# Mutating a nanobody against leucine-responsive regulatory protein

The target is the leucine-responsive regulatory protein from Alphaproteobacteria.

Target sequence: MLDEFDIRILRAIQRSGDLTQAQLAEKVHLSASQCARRLERLRRDGYIGRTVTLLDREKLGLAVLAHLLISLREHQREQNEAFRKFVMDAPEVLECHMQSGDIDLLLKVAVRDLDALADFIDRLIGVTGGLAALRSSIVLRSIKTSNELAVD

Starting nanobody, numbered sequentially rather than by an antibody scheme: EVQLQASGGGLVQAGGSLRLSCAASGSGFSVNSWAWYRQSPGKERELVAKSKGGTTDYADSVKGRFTISNDAAKNTVDLQMNSLKPEDTAVYYCNALVFPYGPFILEYLLVWGQGTQVTVSS

All structures and outcomes here are computed predictions, not experimental measurements.

## 1. Positions 97 and 110

The first variant mutates the nanobody's CDR3, with L to R at position 97 and L to K at position 110. It ranks far lower than the starting design, which remains the current lead.

In the lead, L97 rests against target A118 and I121, while L110 sits among target I125, L131 and L134. The variant cannot be placed reliably on the target. Burying two positive charges against these nonpolar side chains is probably costly, though the two effects cannot be separated.

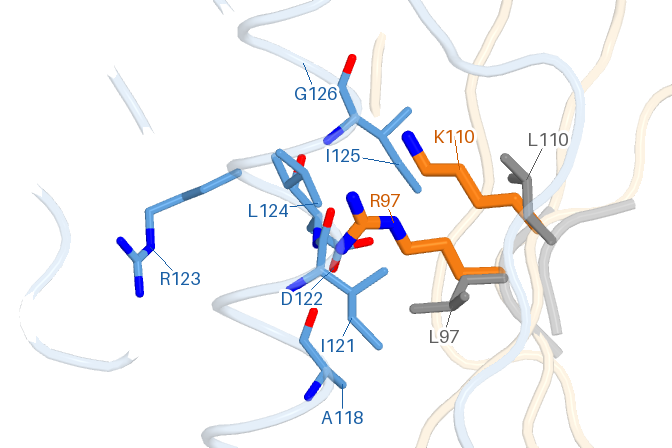
Binder L to R at position 97 and L to K at position 110, overlaid on the earlier pose near target A118, I121 and I125, with old side chains gray, new ones orange and target residues blue. Here and below, any dashes link polar atoms that lie close in one sampled model; only those that persist from model to model count as bonds in the text.

## 2. Positions 106, 108 and 110

Next come L to V at position 106, Y to E at position 108 and L to M at position 110. By the score, this variant is far inferior, and it is dropped.

The lead's Y108 lies against target L114, L117, A118 and I121 and hydrogen-bonds to the L114 backbone, while its L106 touches target I138. No dependable complex is predicted for the variant. Replacing an aromatic ring with a carboxylate in hydrophobic surroundings is a likelier cause than the two conservative mutations.

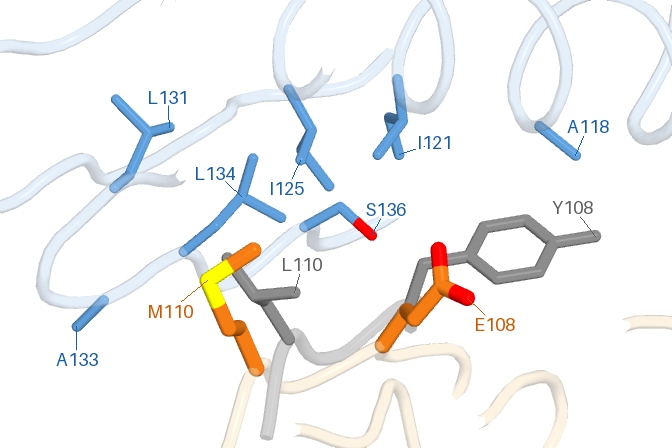
Binder Y to E at position 108 and L to M at position 110, near target A118, I121, I125 and L131.

## 3. Positions 31 and 50

With V to I at position 31 in CDR1 and K to H at position 50 in CDR2, the nanobody ranks higher and becomes the current lead.

Position 31 has no steady target contact before or after. K50 has none either, but H50 packs against target D122 and hydrogen-bonds to it, while binder K52 loses its salt bridge to that aspartate. Histidine's ring offers both a flat surface and a hydrogen-bond donor, which may explain the gain.

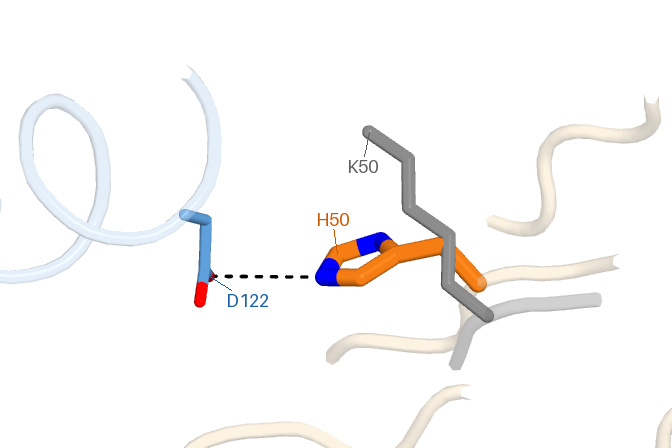
Binder K to H at position 50, beside target D122.

## 4. Positions 52 and 107

This variant pairs K to Y at position 52 with E to D at position 107. It ranks far lower, so the lead stands.

Both original residues form salt bridges: K52 in CDR2 with target D115 and D119, and E107 in CDR3 with target R135. Tyrosine removes a charge and aspartate shortens the reach of another. Either could matter, but the variant's placement is too uncertain to tell.

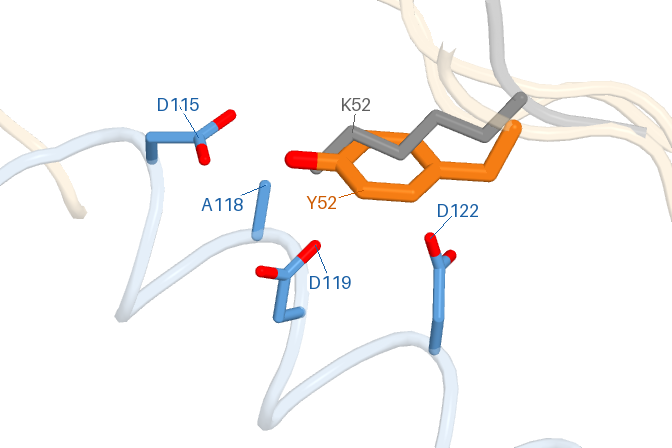
Binder K to Y at position 52, overlaid on the earlier pose near target D115, D119 and D122.

## 5. Positions 54, 100 and 107

Here G to E at position 54 and P to V at position 100 accompany E to D at position 107. The result is superior by the score, and all three mutations enter the lead.

Positions 54 and 100 make no lasting target contact in either form. D107 gives up the salt bridge to target R135 and rests against S136. Binder K52 regains its bridge to target D122, but H50 and L106 pack less closely, and Y37 loses a hydrogen bond to the target's I125 backbone. These contacts do not readily explain the gain. Since aspartate is tolerated here, Y52 becomes the likelier culprit in variant 4.

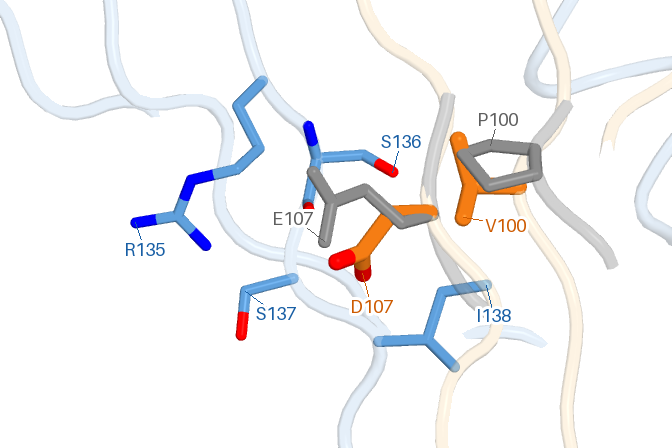
Binder E to D at position 107 and P to V at position 100, with target R135 through I138.

## 6. Positions 50, 107 and 108

Combining H to K at position 50, D to E at position 107 and Y to F at position 108 leaves the rank essentially unchanged. The current lead is kept.

K50 loses histidine's glancing contact with target D122, and E107 leans on target R135 instead of S136. F108 cannot hydrogen-bond to the target's L114 backbone, yet it covers the hydrophobic patch and keeps the backbone pairing with target S136. This suggests that the ring matters more than the hydroxyl.

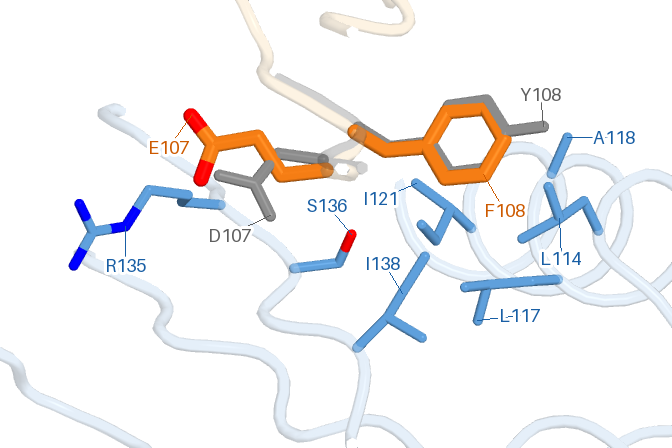
Binder Y to F at position 108 and D to E at position 107, near target L114, I121, R135 and S136.

## 7. Positions 32, 33 and 110

The mutations are N to V at position 32, S to T at position 33 and L to M at position 110. This variant ranks higher and takes over as the lead.

In CDR1, N32 and S33 both hydrogen-bond to target D122; afterwards, V32 only grazes target A118 and T33 packs against D122. Binder H50 recovers its hydrogen bond and packing with that aspartate as K52 releases it. M110 keeps its contacts with target I125 and L131 and its backbone bond to L134, but its packing shifts from L134 to A133. Flexible methionine may fit this surface well, although no single mutation can be credited.

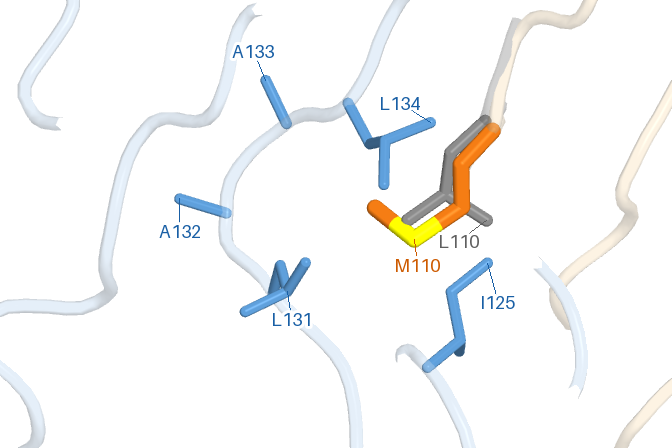
Binder L to M at position 110, among target I125, L131, A133 and L134.

## 8. Positions 33, 50 and 107

Three starting residues return through T to S at position 33, H to K at position 50 and D to E at position 107. The variant is inferior by the score and is set aside.

S33 hydrogen-bonds to target D122 where threonine packs, and K50 bonds to that residue's backbone. Salt bridges re-form from E107 to target R135 and from K52 to target D122, while framework R45 loses its packing against target R73. Extra salt bridges evidently do not ensure a higher rank, perhaps because charged groups must shed water to pair.

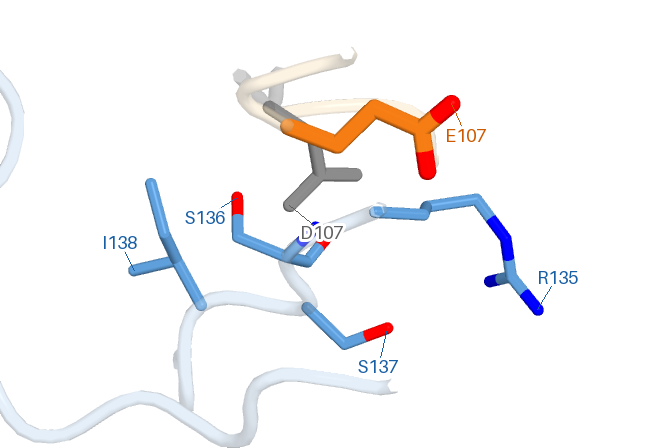
Binder D to E at position 107, beside target R135 through I138.

## 9. Positions 33, 97 and 108

A variant with T to H at position 33, L to N at position 97 and Y to W at position 108 ranks far lower. None is retained.

In the lead, T33 and L97 meet target D122, and L97 and Y108 share target I121. The variant has no trustworthy pose. Asparagine may be too polar for this helix face, and the two larger side chains may crowd it.

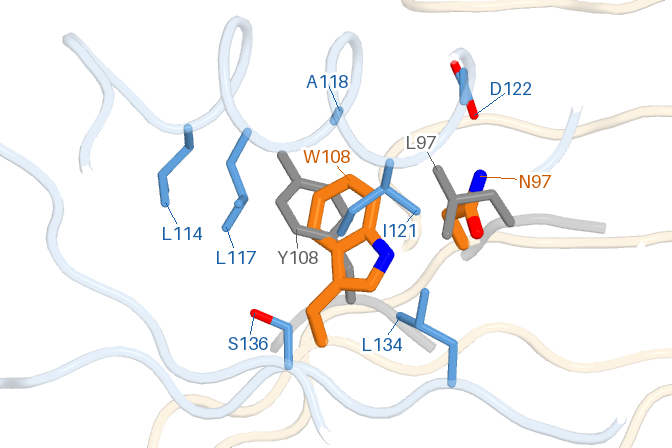
Binder Y to W at position 108 and L to N at position 97, near target L114, I121 and D122.

## 10. Positions 33, 52 and 97

The next combination is T to Q at position 33, K to R at position 52 and L to G at position 97. It is far inferior by the score, leaving the lead in place.

The new contacts cannot be assigned with confidence. Arginine preserves the charge that K52 offers target D119, though in a different shape, and glutamine needs more room than threonine. Glycine removes the side chain covering target I121 and D122, plausibly the greatest loss.

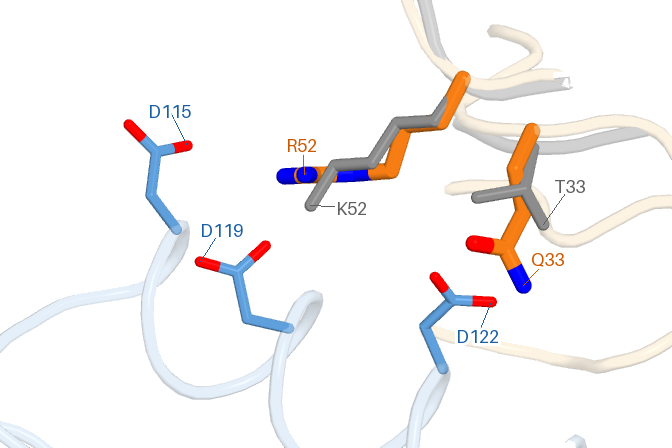
Binder K to R at position 52 and T to Q at position 33, overlaid on the earlier pose near target D115, D119 and D122.

## 11. Positions 52, 97 and 107

Mutating K to Y at position 52, L to Y at position 97 and D to E at position 107 gives a much lower rank. The lead is unchanged.

No reliable arrangement emerges. Y52 cannot replace lysine's salt bridge to target D119, and Y97 may be too bulky for leucine's place against target I121. Glutamate at 107 is less suspect, since it appears in several well-defined complexes.

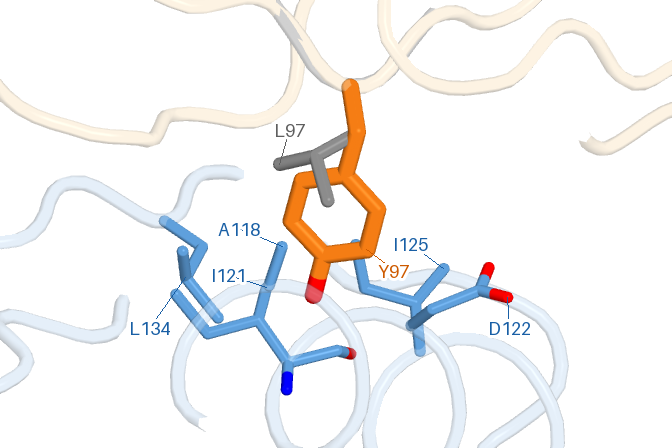
Binder L to Y at position 97, overlaid on the earlier pose near target I121, D122 and I125.

## 12. Positions 97, 106 and 108

This variant carries L to Y at position 97, L to V at position 106 and Y to F at position 108. It ranks far below the lead and is discarded.

The lead's L106 only brushes target I138, and F108 is tolerated in variant 6. Although the new complex is too uncertain to inspect, suspicion falls on Y97, whose rigid ring may not fit against target I121 and D122.

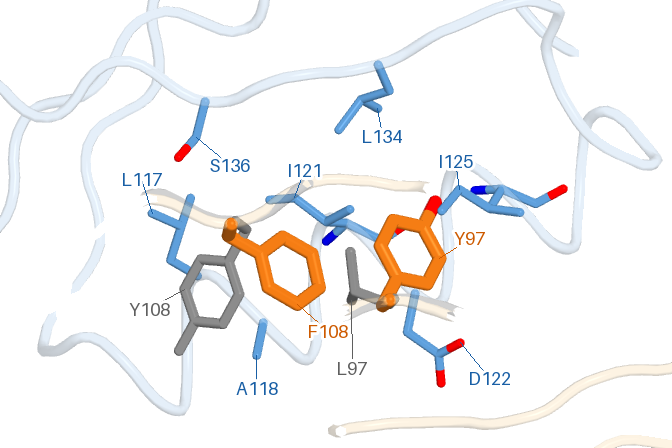
Binder Y to F at position 108 and L to Y at position 97, overlaid on the earlier pose near target L117, I121 and D122.

## 13. Positions 95, 105 and 108

Together, N to M at position 95, I to E at position 105 and Y to W at position 108 are far inferior by the score. The lead stays.

N95 has no steady target contact and I105 just reaches target R135, whereas Y108 is closely surrounded. The variant's position on the target is unresolved. Tryptophan may be too large here, consistent with variant 9, though the other mutations could also disturb CDR3.

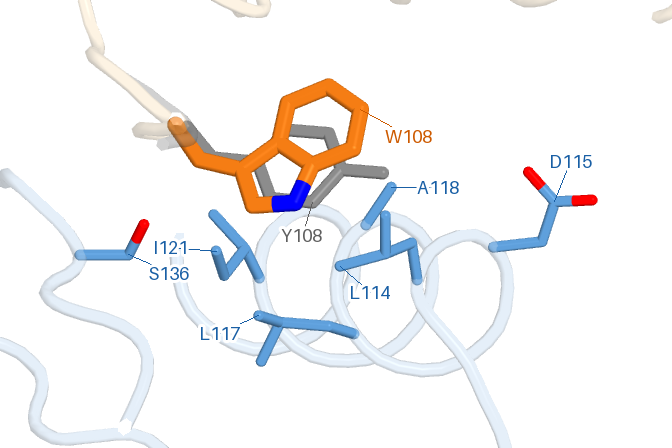
Binder Y to W at position 108, near target L114, L117, A118 and I121.

## 14. Positions 52, 105 and 109

With K to W at position 52, I to L at position 105 and L to F at position 109, the nanobody ranks far lower. These mutations are not carried forward.

The lead's K52 pairs with target D119, and its L109 lies along target R135. Lost charge pairing or added aromatic bulk could be responsible, but there is no credible pose to distinguish them.

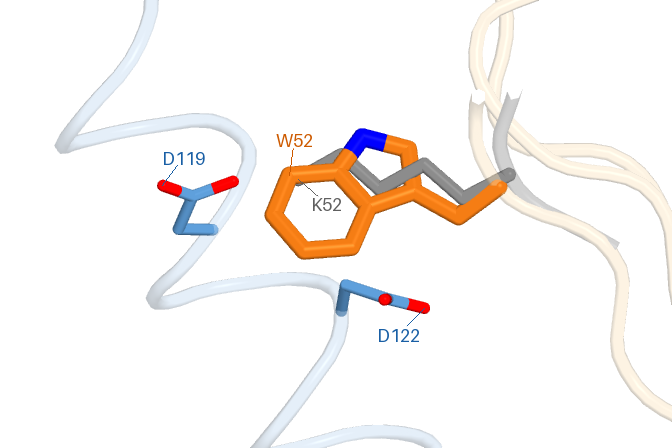
Binder K to W at position 52, overlaid on the earlier pose near target D119 and D122.

## 15. Positions 97, 106 and 108

Here the mutations are L to Y at position 97, L to E at position 106 and Y to K at position 108. By the score the variant is far inferior, and the lead holds.

Its binding mode is uncertain. K108 would bring a charge to the target's L114, L117 and I121 patch, and E106 another near target I138, possibly compounding a poor fit of Y97.

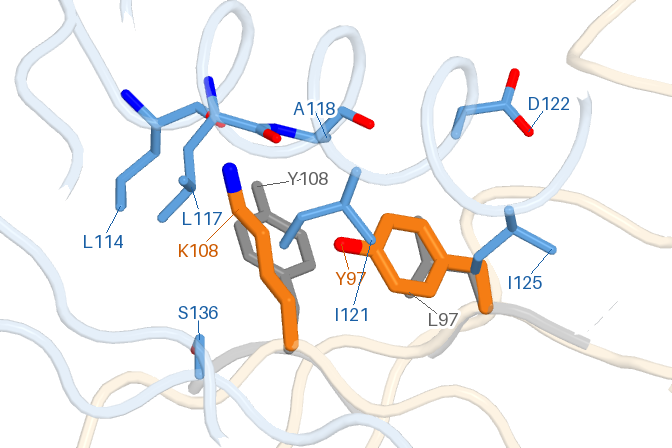
Binder Y to K at position 108 and L to Y at position 97, overlaid on the earlier pose near target L114, L117, I121 and D122.

## What the predictions favor

The best design is variant 7, which ranks far higher than the start and has a confidently predicted interface. It carries I31, V32, T33, H50, E54, V100, D107 and M110.

Final sequence: EVQLQASGGGLVQAGGSLRLSCAASGSGFSIVTWAWYRQSPGKERELVAHSKGETTDYADSVKGRFTISNDAAKNTVDLQMNSLKPEDTAVYYCNALVFVYGPFILDYLMVWGQGTQVTVSS

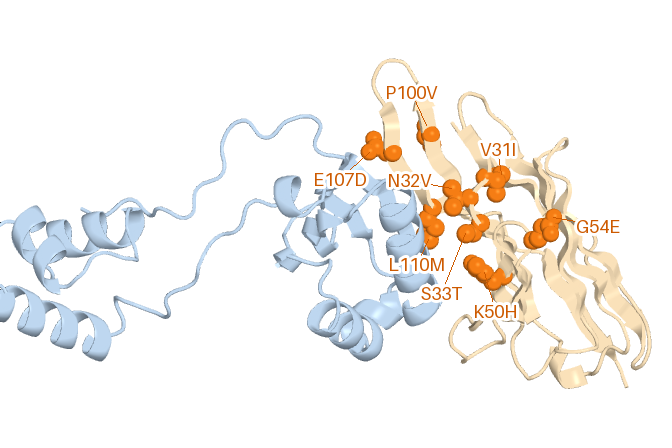
The final complex, with the target pale blue, the binder pale orange and side chains that differ from the start as orange spheres.

The predictions favor a hydrophobic CDR3 that covers the target helix from L114 to I125 while pairing its backbone with target L134 and S136. That means leucine at binder position 97, tyrosine or apparently phenylalanine at 108, and methionine or leucine at 110. Framework Y37 and W112, never mutated here, extend the interface over the target loop around G130.

Along the helix's acidic edge, the favored binder offers K52 to target D119, and T33 and H50 to target D122. A salt bridge from position 107 to target R135 appears dispensable.

The predictions argue against replacing binder L97 or K52, placing a charge at 108 or 110, and enlarging 108 to tryptophan. Every such variant ranks far lower, but each carries several mutations, so the individual warnings remain inferences.